# Changes to a minibinder against a Dabb family protein

The target was a Dabb family protein from Planctomycetota.

Target sequence: MKPRRSVFLIAVSASALAGCVSTGSPRPVAAISHVVFVSLADPARADALLSDADASLASIPGVAAYAAGPHIDTGRPTVLQDYDIGMVIGFDSEADYAAYVAHPDHVAFVARWKPHLTALRVYDIHDPE

Starting minibinder: MNLNLTKEEIEAIESMSPSLSAAEARAMAAMIRKNADSNEPIPLLFSDTKGDMFIVDVKPSDFEAMLEFLEEVAEKKESQ

This is the structural model for those sequences.
């Protein structure tokens, strides 16, 4: 009777560690996600708006997550296509969100771009802990 | 409200006070306090329930009156 090596016990232990990682709670994007869809009177301004937002908004104190970009057509018919720019801005608290809204760089950004908008759709998502 | 703003600006601010949250009003007040020593106008962004936006450049002579207004809004909303 030939003894078998216990090498597979080490592999099973590694699988248990991987299993523990995979069963952990996913990390949320932020406690509050401020989601914005922008439609421009002139879509050719989209790149300028994005560059301005990246420079003016992303570095505001309290911004914990930031994503901005144009609409992407993934071929799904349920996806709305009536906007030029989408933005997701995350905060860890209502206080950080309110401070962002009141921040001079945010107010100045709104002042620059408001005259160029045909639509602005805004959604706030609460994902605690 | 005892501010040195134009009549139109006063009417706009008063019409938008029901739309402010306590957190928003306190953040605006904090921004005025943080920047008051610069002695420069401080822009504040107001919006109504329809999403219409209005920016008020609060002059230094109006800081105390605007702070009193914003704190009163925050207190009323928190008393709910």
């Amino acid at each position: 009777m030939k003894p078998r090596r216990s090498v597979f016990l080490i592999a099973v232990s590694a699988s248990a560690l991987a299993g523990c990682v995979s069963t952990g709670s996913p990390r949320p994007v932020a406690a509050i996600s401020h989601v914005v869809f922008v439609s421009l009177a002139d879509p050719a301004r989209a790149d300028a708006l994005l560059s301005d937002a990246d420079a003016s908004l992303a570095s505001i104190p309290g911004v914990a997550a930031y994503a901005a970009g144009p609409h992407i057509d993934t071929g799904r018919p349920t996806v709305l296509q009536d906007y030029d720019i989408g933005m997701v801005i995350g905060f860890d608290s209502e206080a950080d969100y309110a401070a962002y809204v009141a921040h001079p760089d945010h107010v100045a950004f709104v002042a620059r771009w408001k005259p160029h908008l045909t639509a602005l759709r805004v959604y706030d998502i609460h994902d605690p802990e | 409200m005892n501010l040195n703003l134009t009549k139109e600006e006063i009417e706009a601010i008063e019409s938008m006070s029901p739309s402010l949250s306590a957190a928003e009003a306190r953040a605006m007040a904090a921004m005025i306090r943080k920047n008051a020593d610069s002695n420069e106008p401080i822009p504040l962004l107001f919006s109504d329930t329809k999403g219409d936006m209005f920016i008020v450049d609060v002059k230094p002579s109006d800081f105390e009156a605007m702070l009193e207004f914003l704190e009163e809004v925050a207190e009323k909303k928190e008393s709910q």

Every structure and every effect on binding described here was predicted by computation, not measured.

## 1. E24D + P43A

E24D + P43A made predicted binding far weaker than in the starting design, the first incumbent. Binder Glu24 had grazed target Ala98, and Pro43 had rested on target Val107. Shortening both may have removed nonpolar contact, but the variant could not be placed reliably.

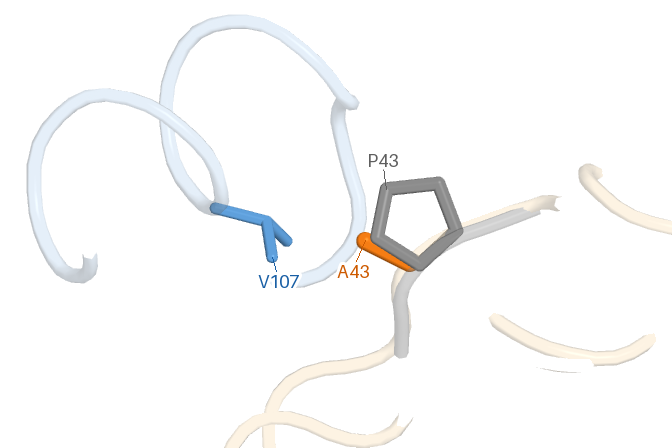
P43A overlaid on the earlier pose near target Val107, with the old side chain gray, the new one orange and the target blue. The close-ups each come from a single predicted structure, whose polar contacts are dashed; only those that persist from model to model count as bonds in the text.

## 2. E24M + P43F + L44Y

E24M + P43F + L44Y greatly underperformed in silico, with no dependable binding mode. Binder Leu44 had made no lasting contact. Phenylalanine may have been too bulky for Pro43's place against target Val107, although no change was isolated.

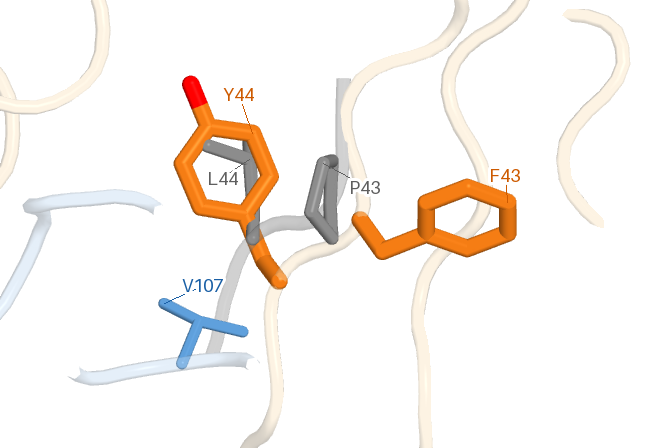
P43F + L44Y overlaid on the earlier pose near target Val107.

## 3. E24Q + M28V

With E24Q + M28V, the modelled interaction became much weaker. Binder Glu24 and Met28 had only brushed target Ala98 and Ala102, respectively, and the new arrangement was uncertain, so contacts did not explain the loss.

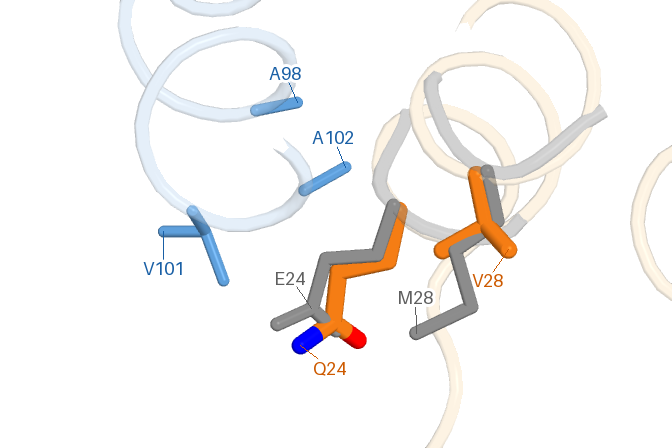
E24Q + M28V overlaid on the earlier pose near target Ala98, Val101 and Ala102.

## 4. M31F + M53E + I55Y

M31F + M53E + I55Y was expected to hurt badly. Binder Met31 had lain against target Pro104, Met53 against target Val110 and Lys114, and Ile55 against target Val107 and Ala111. No credible complex emerged, perhaps because charge and bulky rings fitted this largely aliphatic surface poorly.

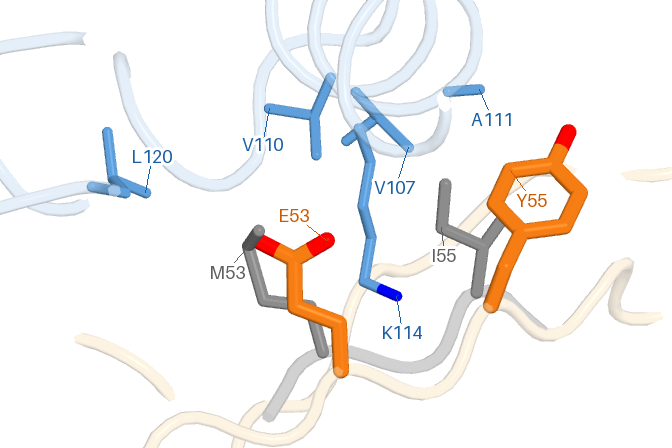
M53E + I55Y overlaid on the earlier pose near target Val107, Val110, Ala111 and Lys114.

## 5. L20F + M31E + K59S

Predicted binding was far weaker with L20F + M31E + K59S, and the binder's placement was unresolved. Of the replaced residues, only Met31 had made steady contact, with target Pro104, but the loss could not be assigned to any one change.

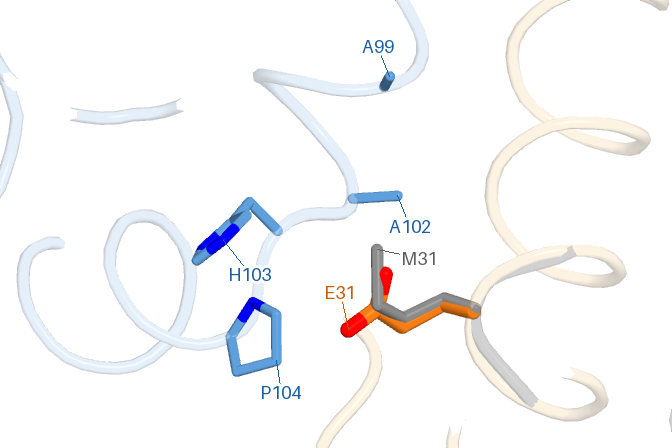
M31E overlaid on the earlier pose near target Ala102, His103 and Pro104.

## 6. L20Y + E24L

L20Y + E24L outperformed the starting design in silico and became the incumbent. On the binder's second helix, Leu20 had lacked a stable contact, whereas Tyr20 lay against target Glu94, Tyr97 and Ala98. Leu24 covered target Ala98 and Val101, where glutamate had only grazed the former. A broad ring and a nonpolar side chain plausibly suited this helical face, though their contributions were not separated.

Binder Ser19 also gained a hydrogen bond to target Glu94, and Met31 reached target Ala102. Binder Leu45 and Met53 lost their packing against target Val107 and Lys114, respectively.

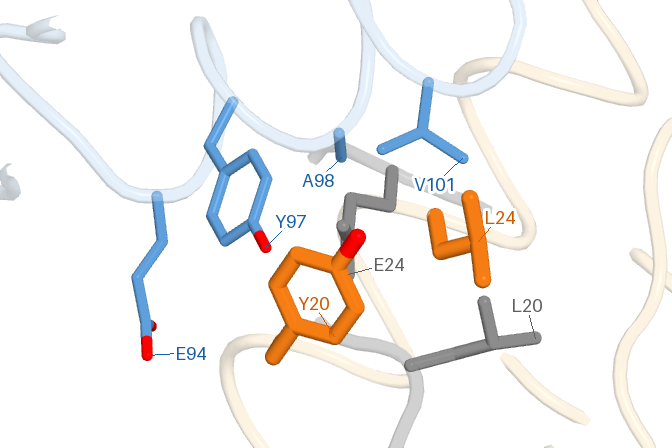
L20Y + E24L near target Glu94, Tyr97, Ala98 and Val101, with the old binder overlaid on the new pose.

## 7. Y20L + A23R + M28A

Y20L + A23R + M28A sharply weakened the modelled interaction, leaving no trustworthy complex. Removing the binder's ring from target Glu94, Tyr97 and Ala98 was one likely cause. Arginine may also have crowded the spot where binder Ala23 had skimmed that helix, while Met28 had only brushed target Ala102.

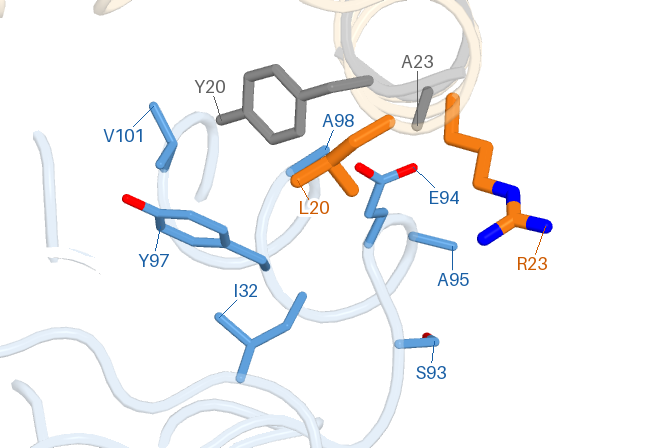
Y20L + A23R overlaid on the earlier pose near target Glu94, Ala95, Tyr97 and Ala98.

## 8. S19N + A23K + I55K

S19N + A23K + I55K underperformed the incumbent in silico by a wide margin. It replaced binder Ser19, the hydrogen-bond partner of target Glu94, and enlarged binder Ala23. Lysine probably also substituted poorly for Ile55 against nonpolar target Val107 and Ala111, but the new contacts were uncertain.

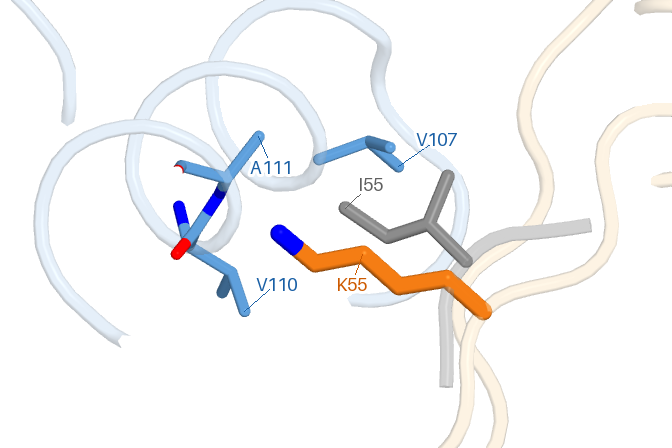
I55K overlaid on the earlier pose near target Val107, Val110 and Ala111.

## 9. A27G + P43L

A27G + P43L gave much weaker predicted binding and no reliable placement. Glycine removed the binder methyl group that had met target Ala98 and may have loosened the helix. Leucine may equally have disturbed the fit of binder position 43 against target Val107.

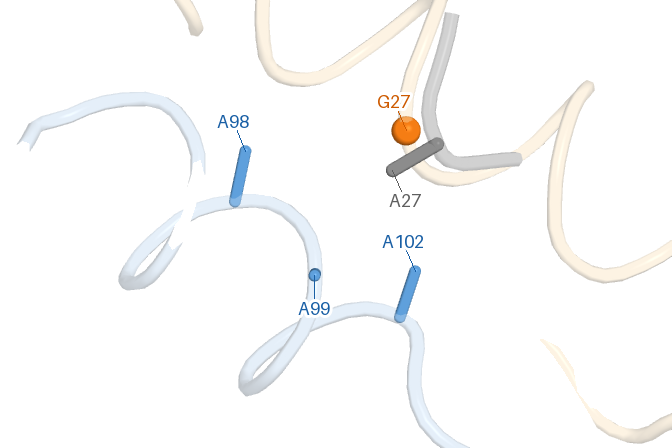
A27G with target Ala98, Ala99 and Ala102.

## 10. S19K + M53K

S19K + M53K was expected to hurt severely. Binder Ser19 had hydrogen-bonded to target Glu94, and Met53 had lightly touched target Val110, Lys114 and Leu120. Losing that bond or placing positive charge near Lys114 could have been responsible, although the complex was too uncertain to tell.

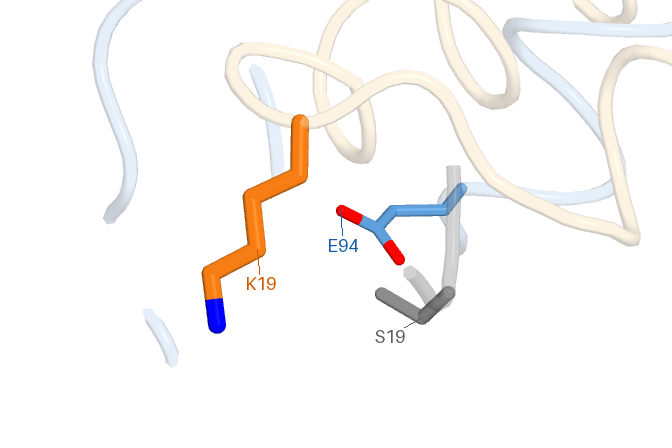
S19K overlaid on the earlier pose near target Glu94.

## 11. M31E + S79K

The modelled interaction grew stronger with M31E + S79K, and both changes were carried forward. Binder Glu31 sat against target Ala102 and Pro104 just as methionine had, and position 79 stayed off the interface, so contacts did not explain the gain. M31E had also appeared in design 5, suggesting that the loss there depended on the rest of the sequence.

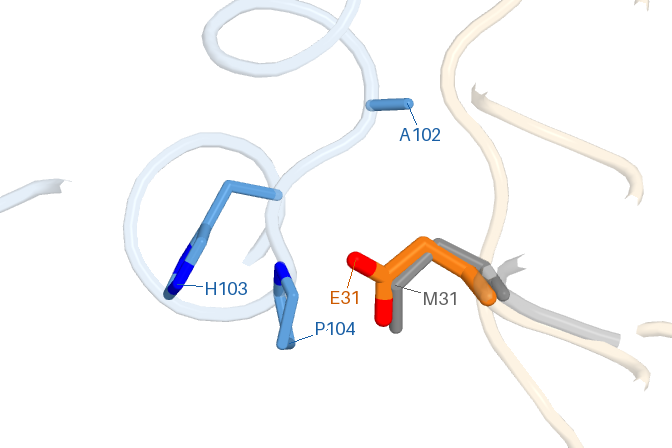
M31E with target Ala102, His103 and Pro104.

## 12. Y20F + I55V

Y20F + I55V left predicted binding far weaker. Binder Phe20 kept tyrosine's packing partners and added a backbone hydrogen bond to target Glu94. However, Val55 retained target Val107 without reaching Ala111, and binder Ala27 lost its packing against target Ala98. Reduced nonpolar coverage may have mattered, as may the missing hydroxyl.

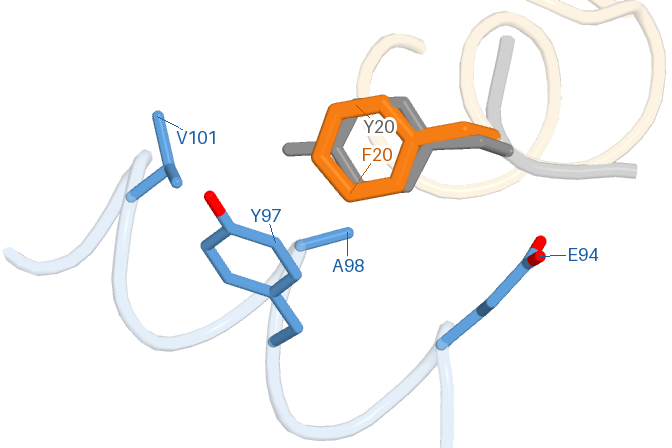
Y20F with target Glu94, Tyr97, Ala98 and Val101.

## 13. S15K + S21G + S47T

S15K + S21G + S47T outperformed the incumbent in silico and replaced it. These positions, in the binder's first helix, second helix and first strand, made no persistent target contact before or after. Any benefit was presumably indirect.

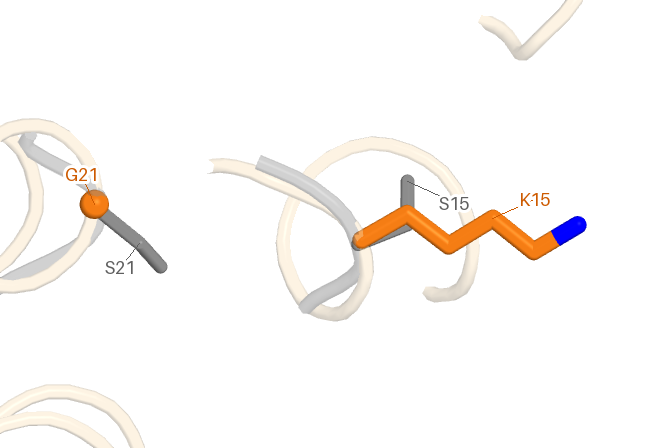
S15K + S21G, with no target residue close enough to be drawn.

## 14. M28H + E68K

With M28H + E68K, the modelled interaction weakened. Binder His28 pressed against target Ala102, which methionine had only brushed, while position 68 remained out of contact. A polar ring may have gained little against alanine, but an indirect cost of E68K was also possible.

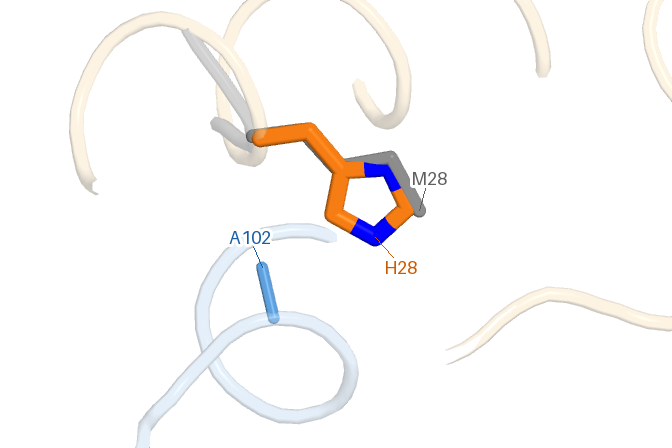
M28H with target Ala102.

## 15. D52E + S61E

D52E + S61E left predicted binding essentially unchanged, and the incumbent stayed. The longer binder Glu52 just reached target Lys114, apparently too marginally for the opposite charges to help. Binder position 61 made no steady contact in either form.

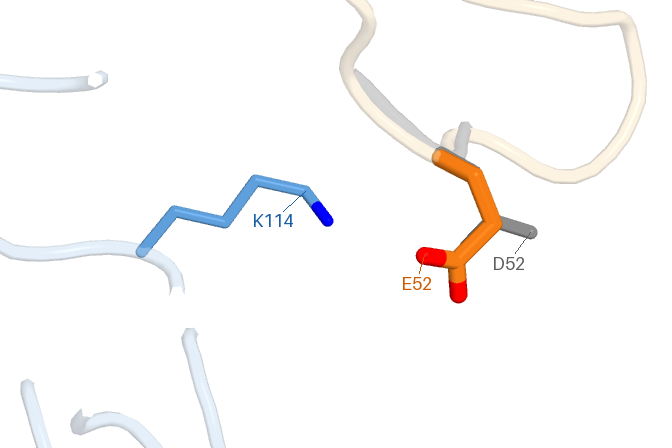
D52E with target Lys114.

## 16. L24N + E31K + L44Y

L24N + E31K + L44Y markedly underperformed in silico. Binder Asn24 only skimmed target Ala98 and Val101, which leucine had covered. Tyr44 lost a faint contact with target Val107, and binder Ile55 lost its packing against target Val110.

Binder Lys31 left target Pro104 but hydrogen-bonded to the backbone of target Ala102, and Met53 gained a backbone hydrogen bond to target Lys114. These bonds apparently could not offset the lost packing.

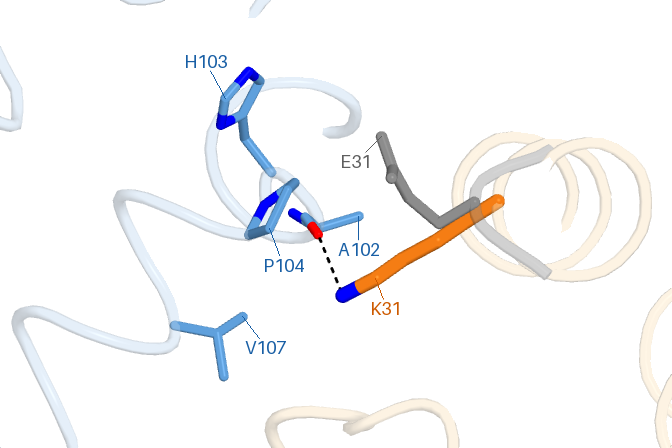
E31K with target Ala102, His103, Pro104 and Val107.

## 17. A27N + M53L + I55V

A27N + M53L + I55V was expected neither to help nor to hurt appreciably, and was not kept. Binder Asn27 met target Ala99 instead of Ala98. Leu53 kept target Val110, lost Leu120 and made a backbone hydrogen bond to Lys114, while Val55 kept target Val107 and Ala111 but lost Val110.

Binder Leu45 took over target Val107 from Pro43, and binder Leu24 and Glu31 lost target Ala98 and Ala102, respectively. The gains and losses seemed to balance, and valine at position 55 was tolerated here.

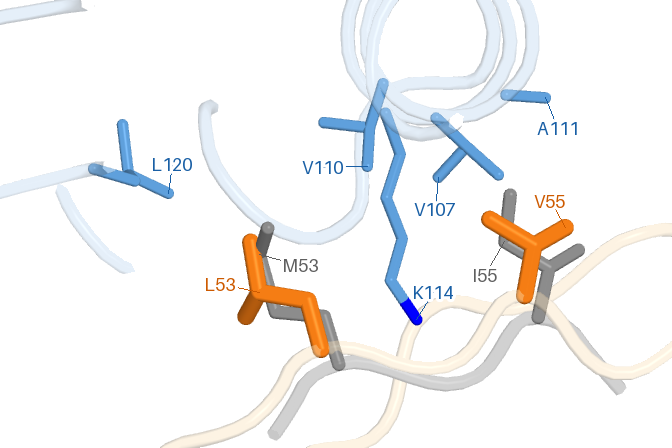
M53L + I55V with target Val107, Val110, Ala111, Lys114 and Leu120.

## What the predictions favored

Design 13 was best overall, with far stronger predicted binding than the start. It carried S15K + L20Y + S21G + E24L + M31E + S47T + S79K.

Final sequence: MNLNLTKEEIEAIEKMSPSYGAALARAMAAEIRKNADSNEPIPLLFTDTKGDMFIVDVKPSDFEAMLEFLEEVAEKKEKQ

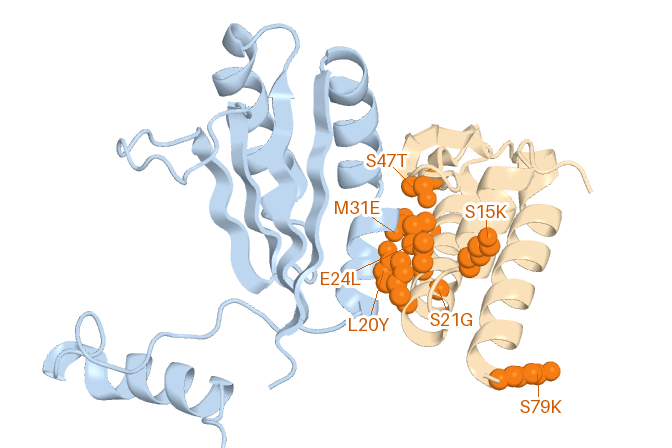
The final complex, with the target pale blue, the binder pale orange and side chains that differ from the start as orange spheres.

The predictions favored close, mostly nonpolar coverage of the target's helices. On the binder's second helix, this meant tyrosine at 20 against target Glu94, Tyr97 and Ala98, together with leucine at 24 against target Ala98 and Val101. Binder Ser19 supplied a hydrogen bond to target Glu94, small Ala27 fitted target Ala98, and Glu31 lay over target Ala102 and Pro104.

On the binder's strands, the predictions favored nonpolar Pro43, Leu45, Met53 and Ile55 over target Val107, Val110, Ala111 and Leu120, with similar aliphatic residues tolerated at 53 and 55 in one combination. They disfavored designs with charge at binder position 53 or 55, a polar residue at 24, a long basic residue at 23, or replacement of Ser19, Tyr20 or Pro43. Because changes always came in groups, each of these preferences remained an inference.